Shaping a nanobody against a helical face of Csm2

How can a binder grip a surface where charged side chains stand right beside nonpolar ones? The largely helical site on the CRISPR type III A-associated protein Csm2, from Thermotogota, poses this problem. Covering nonpolar surface is generally favorable, while taking water away from a charge is costly unless a partner replaces it.

The target sequence is: MNLSSMDFEDIEKRAQDIVEKLSGGKGDGQGYSSFVRNLYDIVRKINYTGNASIVKAKILLLYHISRKMDKKGKEEKKTLEELRKVLIGACNEMIEAGDEKKEEIFNKLKIFLQALIAGMKYKEVMNTMSRGR

The starting nanobody is: QVQLQESGGGLVQAGGSLRLSCAASGSTSNIIYTGWYRQAPGKEREFVAAIIVFSTKYYADSVKGRFTISRDNAKNTVYLQMNSLKPEDTAVYYCAVFTIDDVDEDYWGQGTQVTVSS

A model of the two together, with the target as the first chain:
């Protein structure tokens, strides 16, 4: 499902589902925090009014996700493919959309990535504070 | 830079209610995670509740169903509504935030005391 058809609450829920899968159920997600922050940095710099900027971002996202998949197990690769589909799908929608829709999709894409980062922070908190008691 | 001010603590009888506030000032648009934590005498600090980005909320099992976290974006304030309070909820309660731009630093409030008498 593409981001353009989701409200912000559903976008956040989808992000948390991905966080759970990348955390391996019991993991803390620390191996993914810098990875997701790099993806957010690529997206936040998009000039969504220019298709060239969106295409450049798409290429960078593909490169970083493909690099992260290297030597990962089957379930992690499946989850990273899911993430790729969300991010690349949003970029493709922005390329095809008119200007107002481009901005809407761009804002949803940013929220999705922020939710991934915040969810990983929650996992870090739960792993460090709950275990430390 | 974010500054946090907690308020709303106090003394309450078991079964009662309190609402804690965590008011944020400074670069508040960059906050993507706000959490409540508590520390009772002689115990380690523990997680209570969190709210992220738009609306997703998390609760410790010990408070689920009794405590509710919420946010008023117009006031840059996060609330913790604490109902059906028990003596074991007695602690100093802290709020902390995590921002998208400062990945290595959490910002903490000073804490507010909650005391629940039997």
């Amino acid at each position: 499902m593409n981001l353009s058809s989701m409200d912000f609450e559903d976008i956040e829920k989808r992000a948390q589902d991905i966080v759970e899968k990348l955390s391996g159920g019991k993991g803390d997600g620390q191996g993914y925090s810098s990875f997701v922050r790099n993806l957010y940095d690529i997206v936040r710099k998009i000039n969504y009014t220019g298709n060239a900027s969106i295409v450049k971002a798409k290429i960078l996202l593909l490169y970083h996700i493909s690099r992260k998949m290297d030597k990962k197990g089957k379930e992690e690769k499946k989850t990273l493919e899911e993430l790729r589909k969300v991010l690349i799908g949003a970029c493709n929608e922005m390329i095809e959309a008119g200007d107002e829709k481009k901005e809407e999709i761009f804002n949803k894409l940013k929220i999705f990535l922020q939710a991934l980062i915040a969810g990983m922070k929650y996992k870090e908190v739960m792993n460090t504070m709950s275990r430390g008691r | 830079q974010v500054q946090l001010q907690e308020s709303g603590g106090g003394l309450v009888q078991a079964g009662g209610s309190l609402r804690l506030s965590c008011a944020a000032s400074g670069s508040t648009s960059n906050i993507i995670y706000t959490g409540w934590y508590r520390q009772a005498p002689g115990k380690e600090r523990e997680f209570v509740a969190a709210i992220i980005v738009f609306s997703t909320k998390y609760y410790a099992d010990s408070v689920k169903g009794r405590f509710t976290i919420s946010r008023d974006n117009a006031k840059n304030t996060v609330y913790l509504q604490m109902n059906s309070l028990k003596p074991e909820d007695t602690a100093v309660y802290y709020c902390a935030v995590f921002t998208i731009d400062d990945v290595d630093e959490d910002y903490w409030g000073q804490g507010t005391q909650v005391t629940v008498s039997s």

Every structure and binding effect described here is predicted by computation rather than measured. Residues are numbered sequentially along each chain, not by an antibody scheme. Each candidate makes one substitution in the nanobody, working from the best design so far.

Candidate 1. What does I52K do in CDR2? Prediction: it is expected to reduce affinity greatly. The binder's Ile52 rests against target Gln16 and Ala118. With lysine, the complex cannot be modelled reliably, so a penalty for burying charge is only an inference.

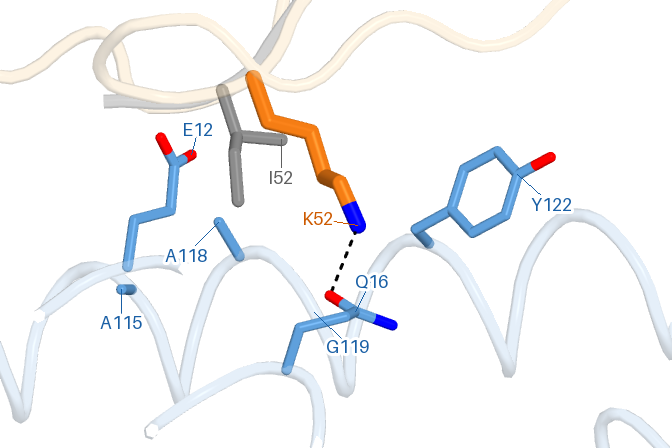
I52K near target Gln16 and Ala118, with the old side chain gray, the new one orange and target residues blue. Throughout, dashed lines are the polar contacts of just the one model drawn; some don't hold up in repeat predictions, and the text doesn't count them.

Candidate 2. How does S55W fare in the same loop? Prediction: it gives a much poorer predicted binder. Tryptophan keeps serine's backbone hydrogen bond to target Glu12 and adds packing against that residue and Glu9. Elsewhere, contacts with target Ile111, Lys121 and Val125 are lost, suggesting that the bulky ring shifts the wider fit.

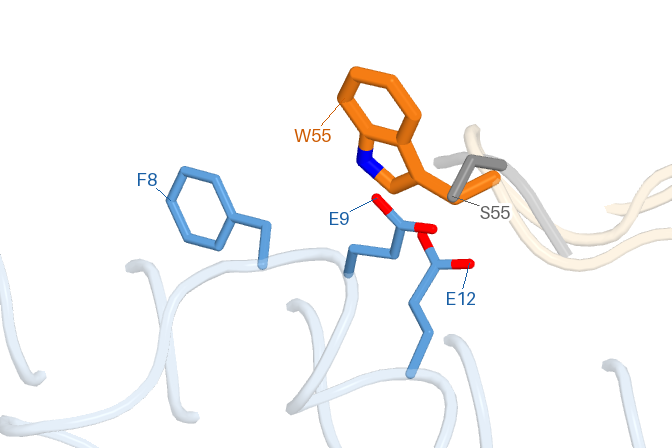
S55W beside target Phe8, Glu9 and Glu12.

Candidate 3. What follows from Y58N, further along CDR2? Prediction: affinity is expected to be far lower. Asparagine still touches target Tyr122 but lacks tyrosine's hydrogen bond to target Gln16, and other contacts rearrange. A small amide may be a poor replacement for a ring lying against another ring.

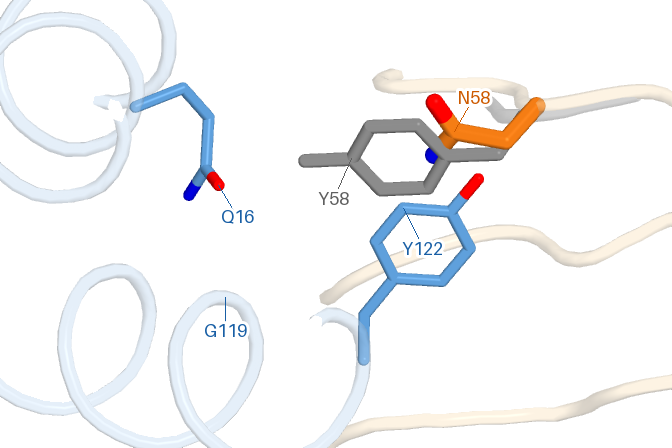
Y58N with target Gln16 and Tyr122.

Candidate 4. What comes of V53I, which adds one carbon to CDR2? Prediction: this candidate is far superior by the score. Valine contacts target Ile111 and Gln114, whereas isoleucine lies against Gln114 and Ala115. The binder's Thr56 also reaches target Gln16, though its Ile32 leaves target Gln114. The longer side chain plausibly fits the helix more snugly, and V53I is carried forward.

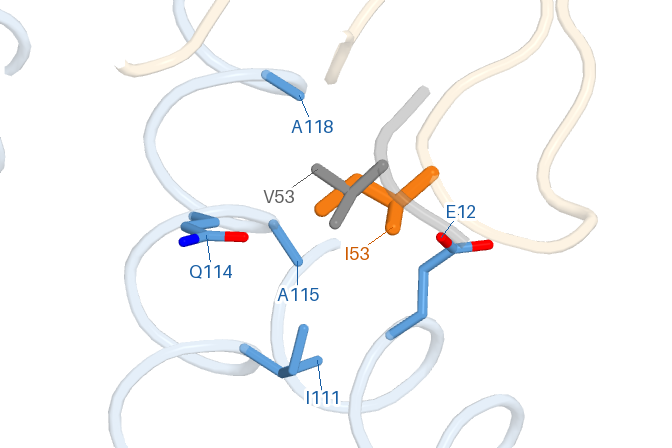
V53I among target Ile111, Gln114 and Ala115.

Candidate 5. What about F98T in CDR3? Prediction: it is expected to enhance affinity. Phenylalanine leans on target Lys121, which threonine only grazes, while the binder's Val103 gains contact with target Ile117. Removing the ring may let the loop settle, although the contacts do not establish this. F98T joins V53I in the best design so far.

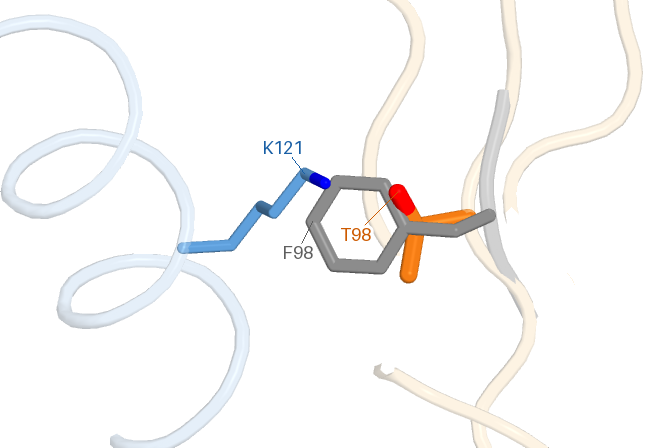
F98T next to target Lys121.

Candidate 6. How does the design respond to D106H, also in CDR3? Prediction: it becomes a far poorer predicted binder. The binder's Asp106 forms a salt bridge with target Lys121, which histidine scarcely reaches. A new backbone hydrogen bond from binder Val103 to that lysine apparently cannot replace the charge pair.

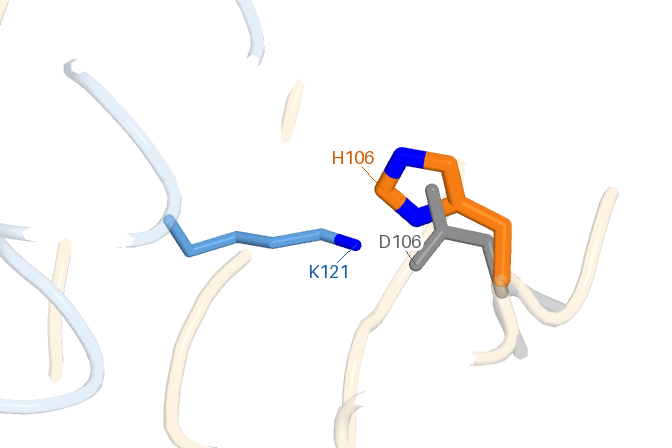
D106H next to target Lys121.

Candidate 7. What happens when S55G removes a CDR2 side chain? Prediction: expected affinity is about the same. Glycine gives up serine's contact with target Glu9 but retains the backbone hydrogen bond to target Glu12. The main chain seems to do the work here. Serine stays.

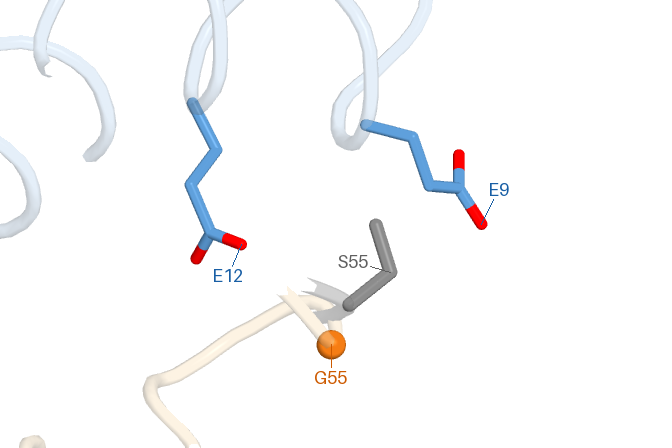
S55G beside target Glu9 and Glu12.

Candidate 8. What does I52K do with V53I and F98T in place? Prediction: modelled affinity is again far lower. This time lysine has a defined position, keeping isoleucine's contacts with target Glu12 and Ala118, adding Ala115 and Gly119, and hydrogen bonding to Gln16 and the Ala115 backbone. These gains probably fail to repay the cost of stripping water from a charge that forms no salt bridge.

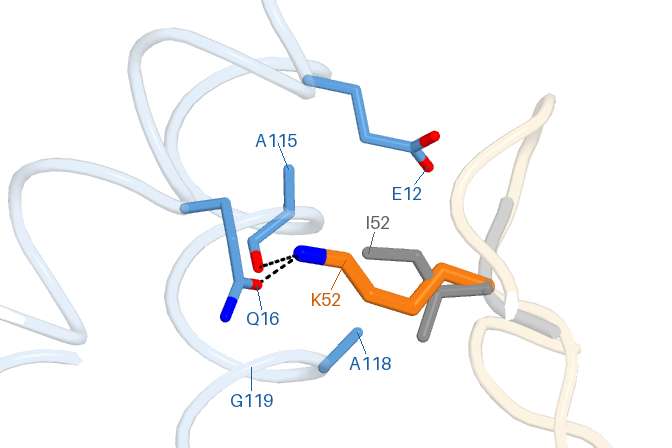
I52K among target Glu12, Gln16, Ala115, Ala118 and Gly119.

Candidate 9. Turning to CDR1, what is the effect of Y33I? Prediction: the candidate is far inferior by the score. The binder's Tyr33 spans target Lys121 and Tyr122. Isoleucine touches target Ala118 and Lys121 but misses Tyr122. Losing that aromatic pairing may outweigh the hydrogen bonds gained elsewhere.

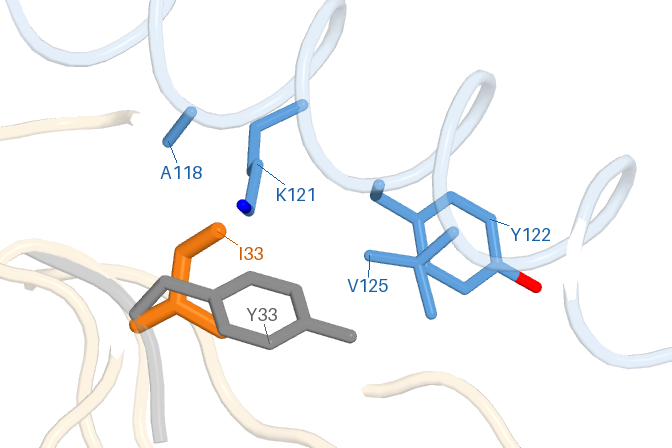
Y33I with target Ala118, Lys121 and Tyr122.

Candidate 10. And Y33H, which offers a different ring? Prediction: a large reduction in affinity is expected. Histidine retains the contact with target Lys121 and loses the one with target Tyr122, with no changes elsewhere. This suggests that the ring needs tyrosine's reach.

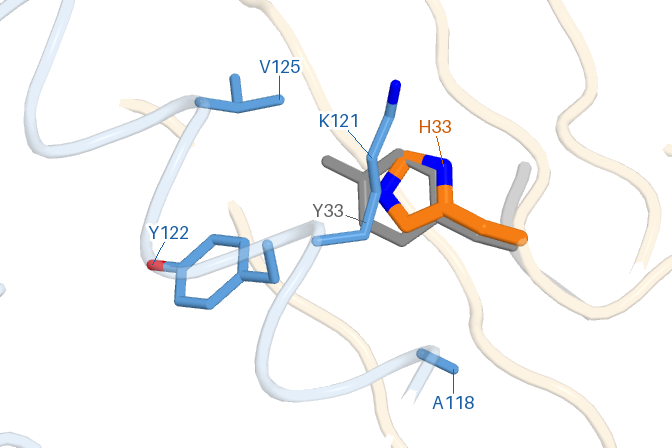
Y33H with target Lys121 and Tyr122.

Candidate 11. Where does Y58W in CDR2 leave the design? Prediction: it is roughly level by the score. Tryptophan stays against target Tyr122 and exchanges the hydrogen bond to target Gln16 for packing. Set beside Y58N, this implies that the ring matters more than the hydrogen bond. Tyrosine is retained.

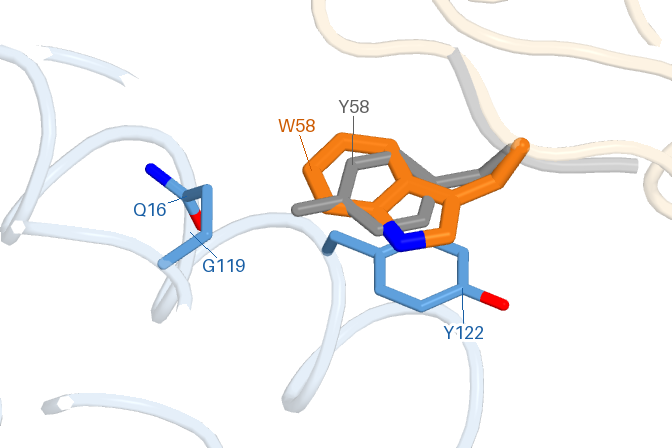
Y58W near target Gln16 and Tyr122.

Candidate 12. What if Y33D puts a negative charge in CDR1? Prediction: the result is a much poorer predicted binder. Aspartate forms a salt bridge with target Lys121, hydrogen bonds to target Tyr122, and touches both that tyrosine and Ala118. Meanwhile, the binder's Ile32 moves from target Ile117 and Ala118 to Gln114. The polar links seem unable to replace a broad ring and the nonpolar packing beside it.

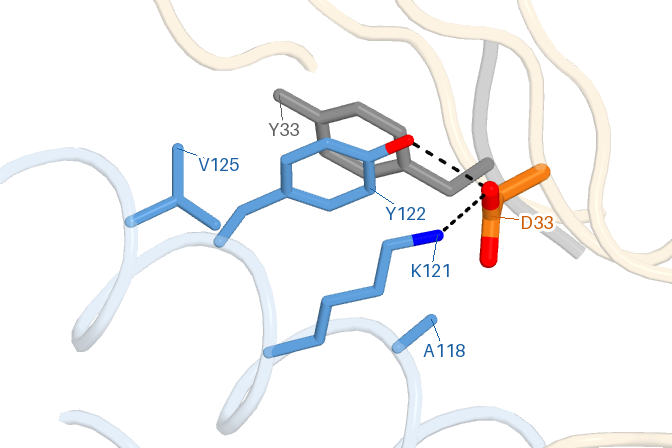
Y33D with target Ala118, Lys121 and Tyr122.

Candidate 13. Back in CDR2, how does I53H compare? Prediction: it is greatly inferior by the score. The binder's Ile53 lies against target Gln114 and Ala115 and makes a backbone hydrogen bond to target Glu12. Histidine loses all of these, only brushing target Glu12 and Ile111. A flat, polar ring appears ill suited to this spot.

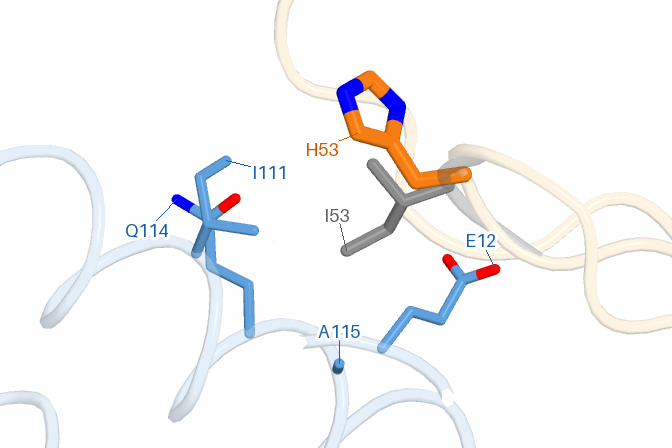
I53H among target Glu12, Ile111, Gln114 and Ala115.

Candidate 14. What about histidine one position earlier, I52H? Prediction: it is expected to reduce affinity sharply. Isoleucine contacts target Glu12, Gln16 and Ala118, but the variant yields no trustworthy arrangement, so its contacts cannot explain the result. As with lysine, polarity may be unwelcome.

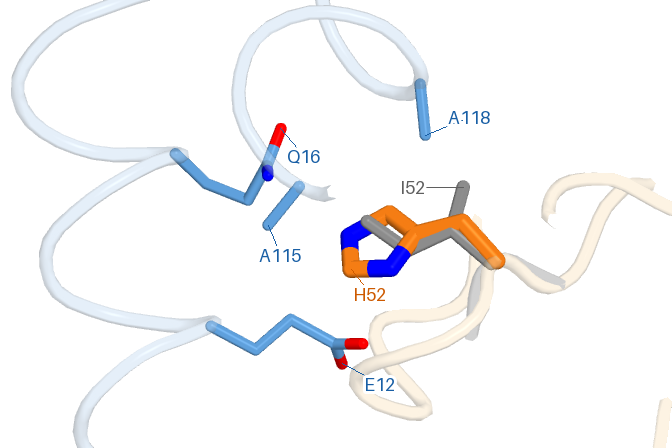
I52H laid onto the earlier design's pose, near target Glu12, Gln16 and Ala118.

Candidate 15. How does a small side chain fare in I53S? Prediction: computed affinity is much lower. Serine hardly meets target Glu12 and loses isoleucine's backbone bond to it, along with the packing against target Gln114 and Ala115. Together with V53I and I53H, this points to a need for aliphatic bulk at this CDR2 position.

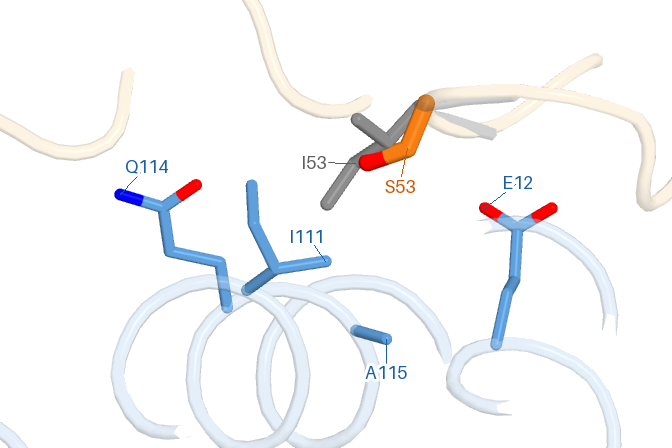
I53S with target Glu12, Gln114 and Ala115.

Candidate 16. What happens when I52L moves a side-chain branch in CDR2? Prediction: it makes a better predicted binder. Leucine keeps the contacts with target Gln16 and Ala118 but drops Glu12, and the binder's Tyr58 loses its hydrogen bond to target Gln16. These losses do not explain the gain, though leucine's shape may fit with less strain. I52L is carried forward.

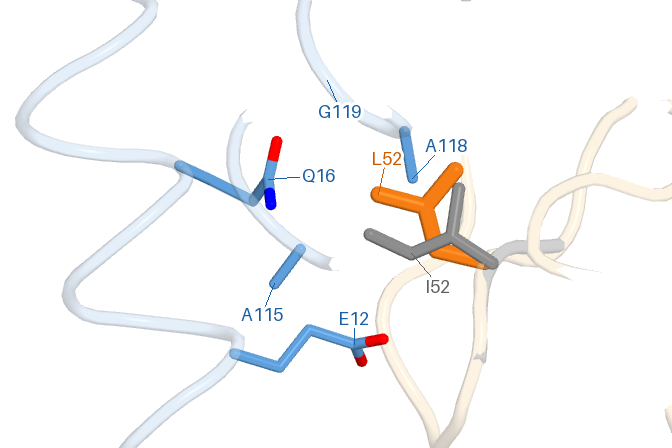
I52L among target Glu12, Gln16 and Ala118.

Candidate 17. What does Y58H do in this version of CDR2? Prediction: expected affinity is essentially unchanged. Histidine rests against target Tyr122 as tyrosine does, while the binder's framework Glu44 loses contact with target Arg133. Once more a ring seems sufficient at this position. The best design so far keeps tyrosine.

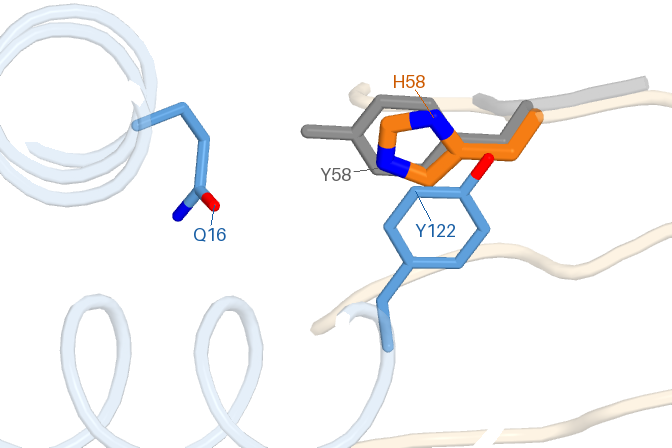
Y58H near target Gln16 and Tyr122.

The best design overall combines V53I, F98T and I52L. It is a far better predicted binder than the starting nanobody, and its interface is modelled with confidence.

Its sequence is: QVQLQESGGGLVQAGGSLRLSCAASGSTSNIIYTGWYRQAPGKEREFVAAILIFSTKYYADSVKGRFTISRDNAKNTVYLQMNSLKPEDTAVYYCAVTTIDDVDEDYWGQGTQVTVSS

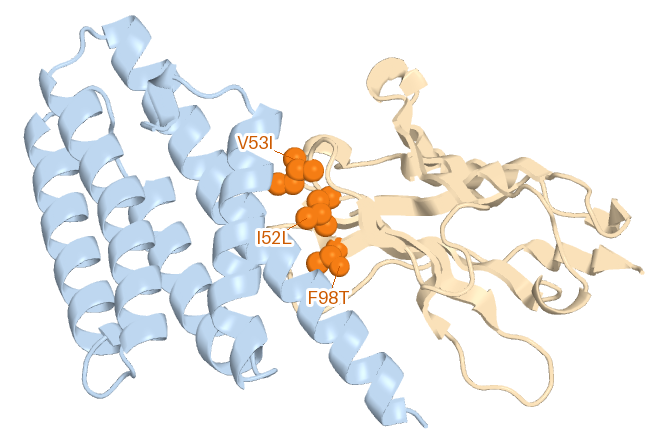
The whole final complex, with the target pale blue, the binder pale orange and the side chains from I52L, V53I and F98T as orange spheres.

What, then, does this target want from a binder? In CDR2, the predictions favor branched aliphatic side chains: Leu52 against target Gln16 and Ala118, and Ile53 against target Gln114 and Ala115. The binder's backbone from Ile53 through Thr56 supplies hydrogen bonds to target Glu12, and a small residue suits binder position 55.

Around target Tyr122, the predictions favor rings. Binder position 33 prefers tyrosine to every replacement tried, while position 58 accepts tyrosine, tryptophan or histidine. Near target Lys121, they favor the binder's Asp106 as a charge partner, and threonine over phenylalanine at binder position 98. The binder's framework Tyr37 and Phe47 cover target Val125 and nearby methionines, and its Ile32, Ile100 and Val103 gather around target Ile117, though no substitution tests these.

The predictions argue against charged or polar side chains at binder position 52, polar ones at 53, great bulk at 55, losing the ring at 58 and breaking the salt bridge at 106. They favor a well-fitting nonpolar surface with partners for the target's charges, and extra polar contacts do not make up for losing that fit.